Client: What surface does this antibody Fv cover on its target, a DUF465 domain-containing protein from the Terrabacteria group?

Target: MAKRLISLRELDGIEGLIEHHLKLQERIEALEAEAAQFDVPAQDALELSYKANRLKNDLAATLEHLLARVGR

Starting Fv: VH: EVQLVESGGGVVQPGRSLRLSCAASGFTFDFIPMHWVRQAPGKGLEWVAVIINNAGKKYYADSVKGRFTISRDNSKSTLYLQMNNLRAEDTAVYYCARDPEDPDPSSSSSPFLLDYWGQGTLVTVSS VL: QSVLTQPPSVSAAPGQKVTISCSGSSSNIGSYTVSWYQQLPGTAPKLLIYDNNKRPSGIPDRFSGSKSGTSATLGITGLQTGDEADYYCGTTDKSLNAYVFGGGTKLTVL

Structure prediction before any mutation:
């Protein structure tokens, strides 16, 4: 059975998307943890949530790009 | 498109409990802070509570602290208000409202923003 | 009652202009942007102005807003009978750690 070769460019593109996805997840988790602290004022929790929501939109877009590359 | 439909209102005696629901559709509910606002008959608007995210960060008006609990179930796109130890002064139409991020990218100094409201559900607390 | 003070009522004839004031403090209007809500008789409130002076889609430009210091103003030009409603200012209050509304202003179009 012949082994299928993936180009270094294809592999780098997928690795870059995975790395970006993981960094977004890490930052989202940090923002949500900060917002969840006991004494956070309501306005600060709101602003942290909006920042996390913008990153969640980027995360969804990154996942969509990953799925498009893999599902081809 | 966007819909918020409140339910669960009714007539109850003082000291009893009631749970309100707000069914949401037409937007991505999971990330949007959600509010309850009430209006006593013939009176102005009074903010009641907000739930900001899935982790359940919640804030309440002083008039309802310790008696009311806001919650959400994102799998059902539904917001809740559990109202315990009801008093006559809790008689009001209860609205749910959503709070999406301000479309202007400036996030600093932006307050809560109630951009879409349901039609309300009436709660009457009477002997 | 409310930490945001509005006049209880205003009135003007069709075609005229009115303004509705909202007076607060450094803990609310002085710190955060102001929104305005319109409540037509028998209906739920709707967002009319946000971020002091911006209109959501579908709100005509005869509605305007401004903020100066700890006060905000809603302006309505070219009054129509359909503008007869209650109007509320709203914003966050830092000291109360809560959202607050003004007491509301009833607009009568005579």

Consultant: It covers a mostly helical patch, with nonpolar Ala42, Ala45 and Leu46 beside Tyr50, flanked by polar Gln43, Asn53 and Arg54. All structures and binding effects here come from computation rather than measurement. HC and LC mark the binder's heavy and light chains, other residues are the target's, and each chain is numbered sequentially.

Client: What happens with HC Asn53 to Ser and LC Thr92 to Phe?

Consultant: The pair is predicted to be neutral, so the start remains the running best. LC Phe92 trades a hydrogen bond to Gln43 for packing against Pro41, Ala42 and Gln43, while HC position 53 stays marginal. HC Phe112 loses its packing, possibly offsetting the gains.

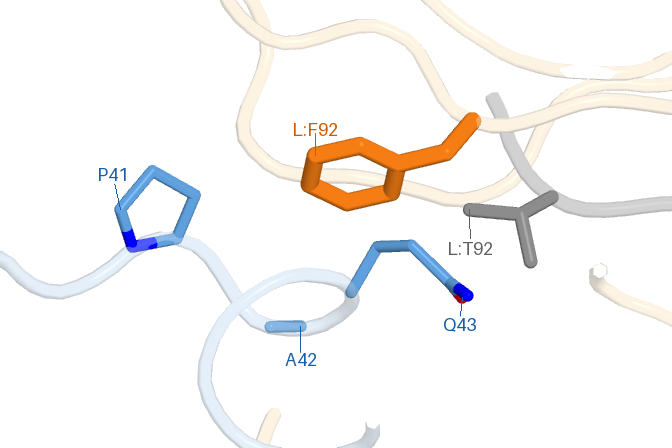
LC Thr92 to Phe beside Pro41, Ala42 and Gln43, with the old side chain gray, the new orange and the target blue. The close-ups each come from a single predicted structure, whose polar contacts are dashed; a bond that most other predictions lack is treated as absent in the text.

Client: And HC Glu101 to Lys, LC Leu96 to Lys and LC Asn97 to Gln?

Consultant: Computed binding goes down, and the variant cannot be placed reliably. HC Glu101's salt bridge to Arg54 and LC Asn97's hydrogen bond to the Ala42 backbone are both at stake, but neither can be singled out.

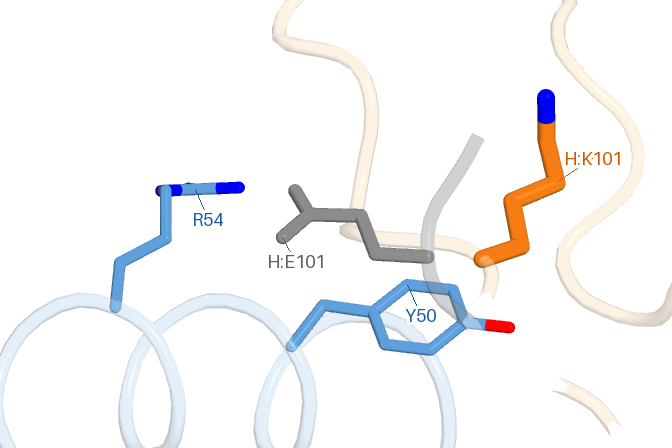
HC Glu101 to Lys near Tyr50 and Arg54, overlaid on the earlier pose.

Client: What about LC Asn97 to Tyr alone?

Consultant: Predicted affinity falls sharply, leaving the pose uncertain. A bulky ring probably cannot replace the small amide that bonds to the Ala42 backbone.

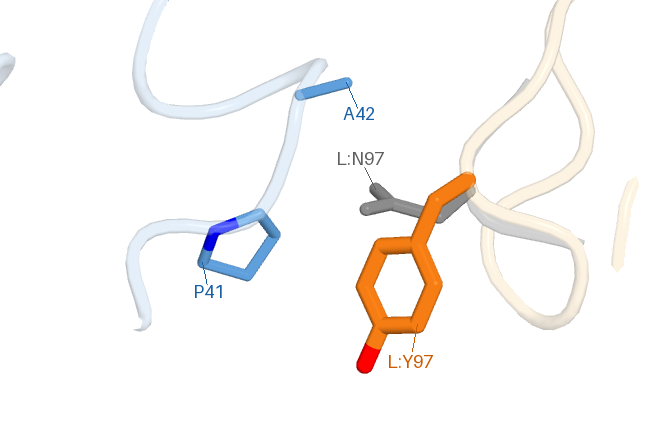
LC Asn97 to Tyr near Pro41 and Ala42, overlaid on the earlier pose.

Client: HC Ile32 to Val with HC Pro111 to Gln?

Consultant: This variant is predicted to bind more tightly and becomes the running best. HC Gln111 rests against Gln43, which the proline only grazes. HC position 32 makes no lasting contact either way, though it could contribute indirectly.

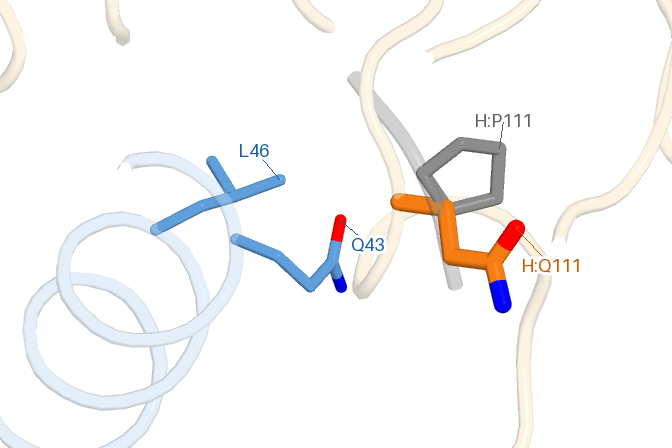
HC Pro111 to Gln beside Gln43 and Leu46.

Client: How does HC Ile52 to Gln fare?

Consultant: The modelled interaction gets much weaker, with no dependable pose. The isoleucine lies against Ala45 and Leu46, a greasy surface that probably cannot repay the cost of burying a polar amide.

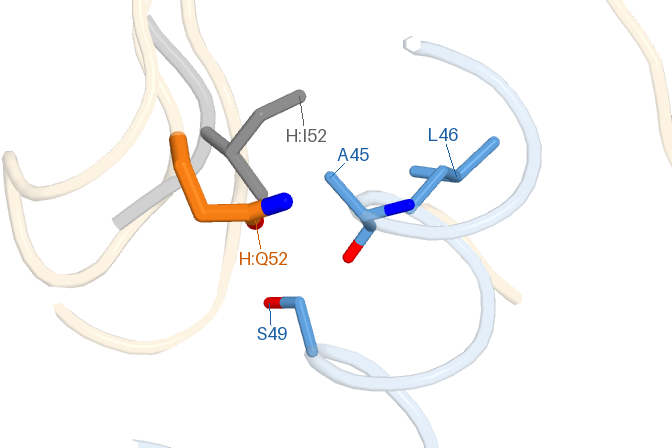
HC Ile52 to Gln near Ala45, Leu46 and Ser49, overlaid on the earlier pose.

Client: HC Pro33 to Lys, HC Lys57 to Glu and LC Asn97 to Gln?

Consultant: Together they are predicted to be strongly deleterious. In the running best, HC Pro33 meets Leu46 and Tyr50, while HC Lys57 and LC Asn97 bond to the backbone at Gln37 and Ala42. Charge against a nonpolar patch or lost hydrogen bonds could be responsible, but the new arrangement is unresolved.

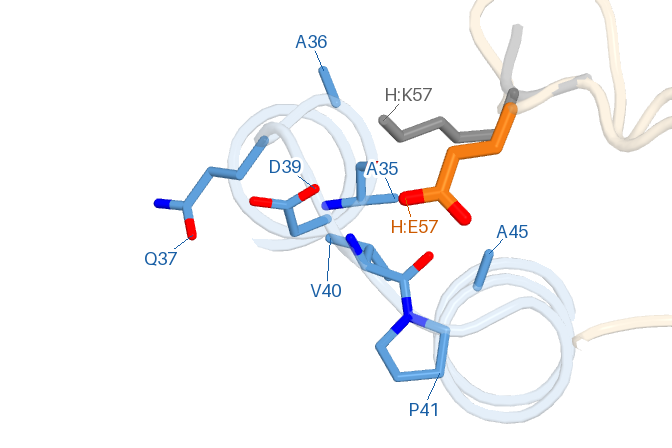
HC Lys57 to Glu near Ala36, Gln37 and Val40, overlaid on the earlier pose.

Client: What about HC Pro33 to Gly, HC Asn54 to Ile and HC Glu101 to Lys?

Consultant: Predicted affinity rises, and all three carry forward. Where the asparagine has no stable contact, HC Ile54 nestles against Leu31, Glu32, Ala35, Leu48 and Ser49. Nearby, the HC Ala55 backbone bonds to Glu32, and HC Asn53 to target Asn53. This wider footprint plausibly outweighs losing the proline's packing. HC Glu101 has no steady salt bridge left to lose, and the lysine only brushes the target.

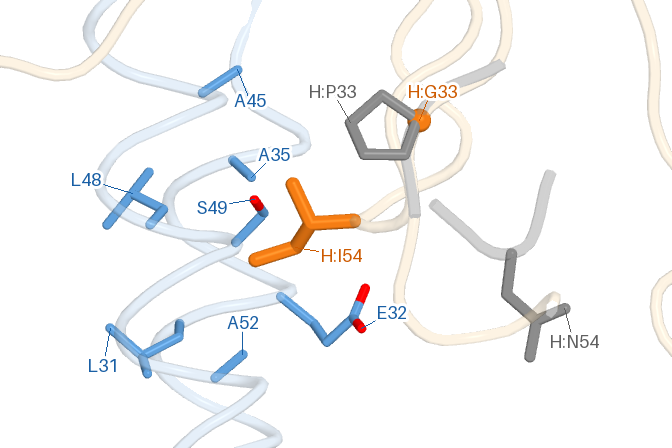
HC Asn54 to Ile and HC Pro33 to Gly with Leu31, Ala35 and Leu48, the old binder overlaid on the new pose.

Client: HC Phe112 to Ile?

Consultant: That variant is predicted to bind more weakly. The ring covers Ala42 and Leu46, whereas isoleucine only skims Gln43 and Leu46, suggesting that reach and shape matter as well as hydrophobicity.

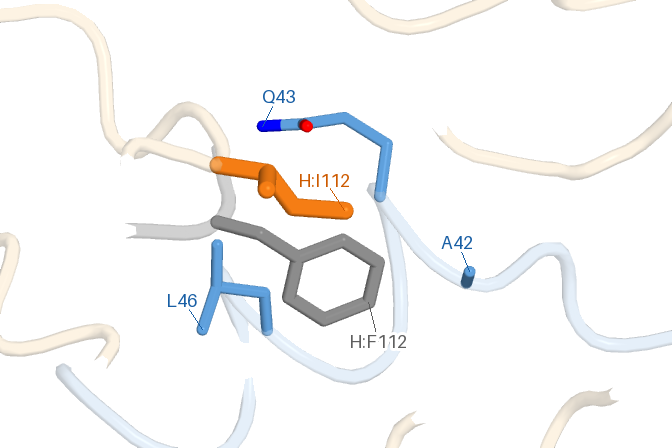
HC Phe112 to Ile beside Ala42, Gln43 and Leu46.

Client: And HC Asp99 to Leu?

Consultant: Computed binding goes up, giving a new running best. The aspartate, bonded to Tyr50 at the start, has no steady partner by now. Leucine packs against Leu46, likely a better match than a charge for that nonpolar neighbor. HC Pro100 and HC Pro103 also pick up Tyr50, although HC Lys57 loses its bond to Gln37.

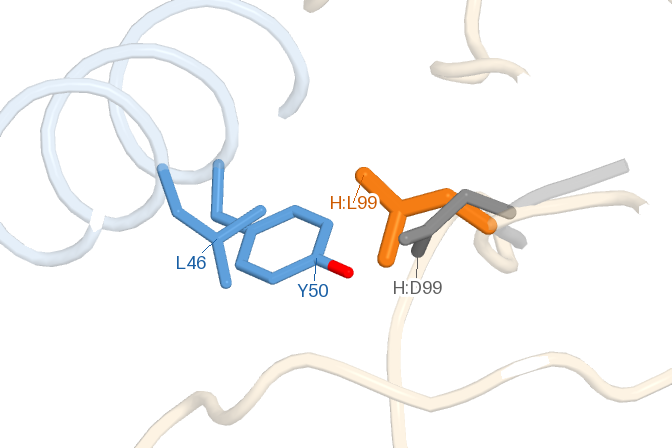
HC Asp99 to Leu beside Leu46 and Tyr50.

Client: HC Leu99 to Phe, HC Pro100 to Ile and HC Phe112 to Leu?

Consultant: Predicted affinity falls steeply, and no trustworthy pose emerges. The replaced residues hold Ala42, Leu46 and Tyr50. All three substitutes are hydrophobic, so disturbed shape is a reasonable guess.

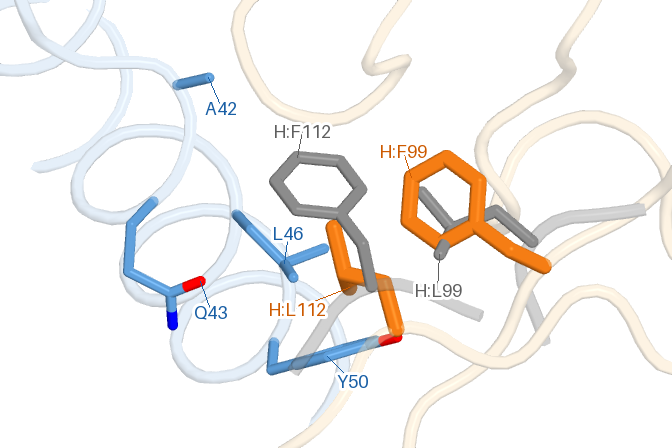
HC Phe112 to Leu and HC Leu99 to Phe near Ala42, Leu46 and Tyr50, overlaid on the earlier pose.

Client: What comes of HC Phe31 to Met, HC Ser110 to Glu and LC Tyr32 to Trp?

Consultant: The modelled interaction gets stronger, and these mutations are kept. HC Glu110 retains the serine's contacts with Gln43 and Tyr50 and adds a salt bridge to Arg54. HC Met31 still holds target Asn53 and Lys56 but lets go of Asn57, and LC Trp32 stays against Gln43. The charge pairing may explain the gain, though no variant isolates it.

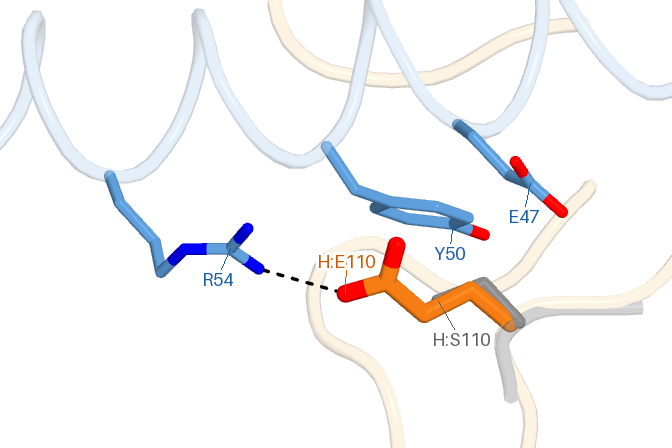
HC Ser110 to Glu beside Glu47, Tyr50 and Arg54.

Client: HC Ala55 to Tyr, HC Phe112 to Tyr and LC Asn97 to Ile?

Consultant: Computed binding goes far down, and the binder sits differently. HC Tyr55 loses the alanine's hold on Glu32, Ala35 and Ala36. HC Tyr112 moves to Tyr50 and Arg54, and LC Ile97 leaves Ala42 for Leu46, Glu47 and Tyr50. The original fit apparently cannot accommodate this combination.

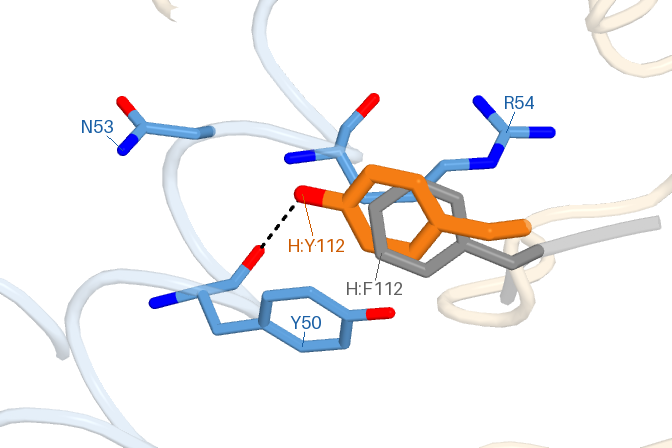
HC Phe112 to Tyr near Tyr50 and Arg54, the old binder overlaid on the new pose.

Client: How about HC Asn53 to Phe with HC Ile54 to Leu?

Consultant: The pair is predicted to be highly deleterious. The phenylalanine lies along Ser49, Tyr50 and target Asn53, and the leucine keeps the isoleucine's partners while adding Ala52. However, hydrogen bonds to target Asn53 and Glu32 disappear, and extra packing seems not to compensate.

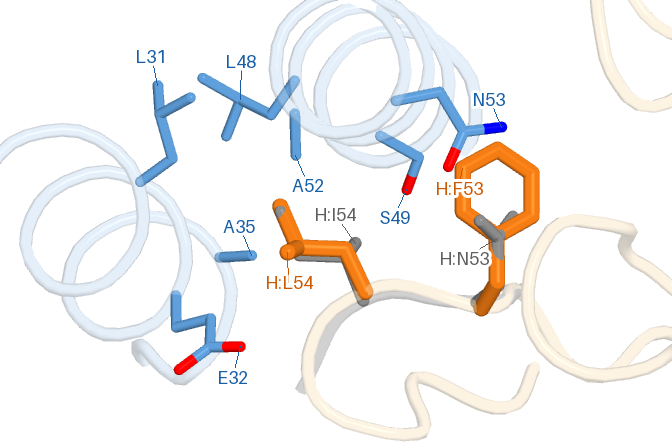
HC Ile54 to Leu and HC Asn53 to Phe beside target Glu32, Leu48, Ser49 and Asn53.

Client: HC Asn53 to Arg, HC Lys57 to Ser and HC Pro103 to Ser?

Consultant: This variant is predicted to bind far more weakly. The original residues bond to target Asn53 and rest on Ala45 and Tyr50, respectively. Without a credible pose, the cause remains open.

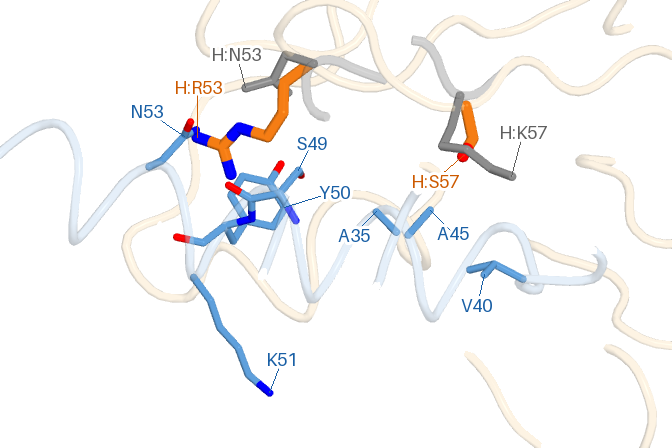
HC Asn53 to Arg and HC Lys57 to Ser near target Ala45 and Asn53, overlaid on the earlier pose.

Client: And HC Tyr59 to Lys with HC Phe112 to Trp?

Consultant: The modelled interaction weakens greatly, and its geometry is unclear. HC Tyr59 bonds to the Val40 backbone and covers Pro41, Ala42 and Ala45. Flexible, charged lysine probably cannot do both, and tryptophan may crowd Ala42 and Leu46.

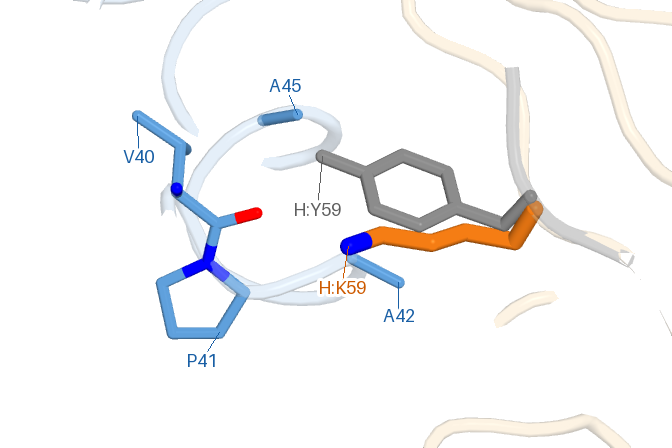
HC Tyr59 to Lys near Val40, Pro41, Ala42 and Ala45, overlaid on the earlier pose.

Client: HC Asn53 to Gly by itself?

Consultant: Predicted affinity drops a long way. The hydrogen bond to target Asn53 vanishes, and glycine scarcely reaches Ser49 and may loosen the loop. The neutral serine variant predates that bond, which suggests the asparagine matters once it has this partner.

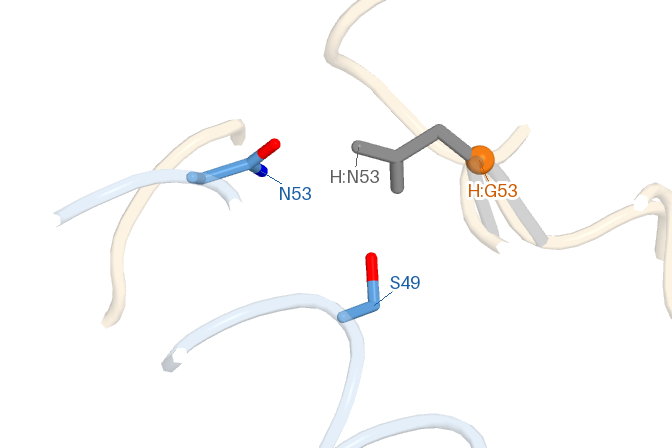
HC Asn53 to Gly beside target Ser49 and Asn53.

Client: What about HC Lys57 to Arg?

Consultant: Computed binding is about unchanged, so lysine stays. Arginine keeps Ala45, adds Val40 and bonds to the backbone at Ala35 and Gln37. These contacts do not explain the lack of gain.

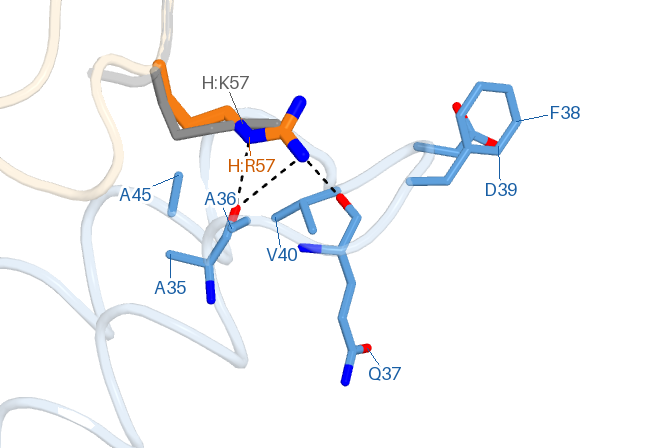
HC Lys57 to Arg beside Ala35, Gln37, Val40 and Ala45.

Client: Which design comes out best overall?

Consultant: The one carrying HC Met31, Val32, Gly33, Ile54, Leu99, Lys101, Glu110 and Gln111, plus LC Trp32. It is predicted to bind far more tightly than the start, with a confidently modelled interface.

Final Fv: VH: EVQLVESGGGVVQPGRSLRLSCAASGFTFDMVGMHWVRQAPGKGLEWVAVIINIAGKKYYADSVKGRFTISRDNSKSTLYLQMNNLRAEDTAVYYCARLPKDPDPSSSSEQFLLDYWGQGTLVTVSS VL: QSVLTQPPSVSAAPGQKVTISCSGSSSNIGSWTVSWYQQLPGTAPKLLIYDNNKRPSGIPDRFSGSKSGTSATLGITGLQTGDEADYYCGTTDKSLNAYVFGGGTKLTVL

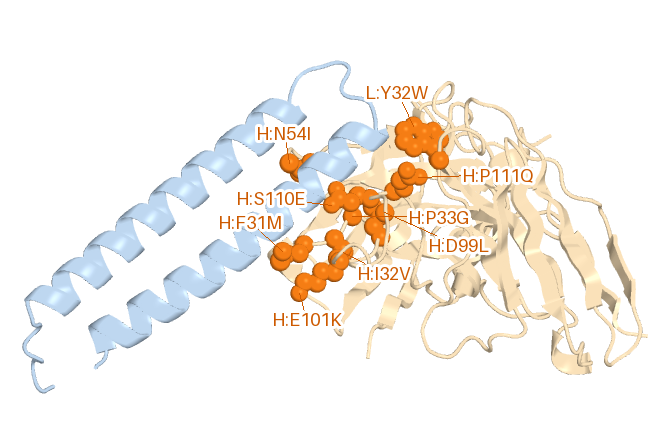
The final complex, with the target pale blue, the binder pale orange and changed side chains as orange spheres.

Client: So what does this target want from a binder?

Consultant: The predictions favor well-fitted nonpolar side chains over Ala42, Ala45 and Leu46, supplied by HC Ile52, HC Leu99 and aromatic HC Phe112, with HC Ile54 extending toward Leu31 and Leu48. Around these they favor specific polar partners: HC Tyr59 for the Val40 backbone, small amides at LC Asn97 for the Ala42 backbone and HC Asn53 for target Asn53, and acidic HC Glu110 for Arg54. Support for HC positions 54, 59 and 110 comes only from combined mutations. The predictions argue against a polar residue at HC 52, a smaller aliphatic one at HC 112, and trading either asparagine's hydrogen bond for bulk.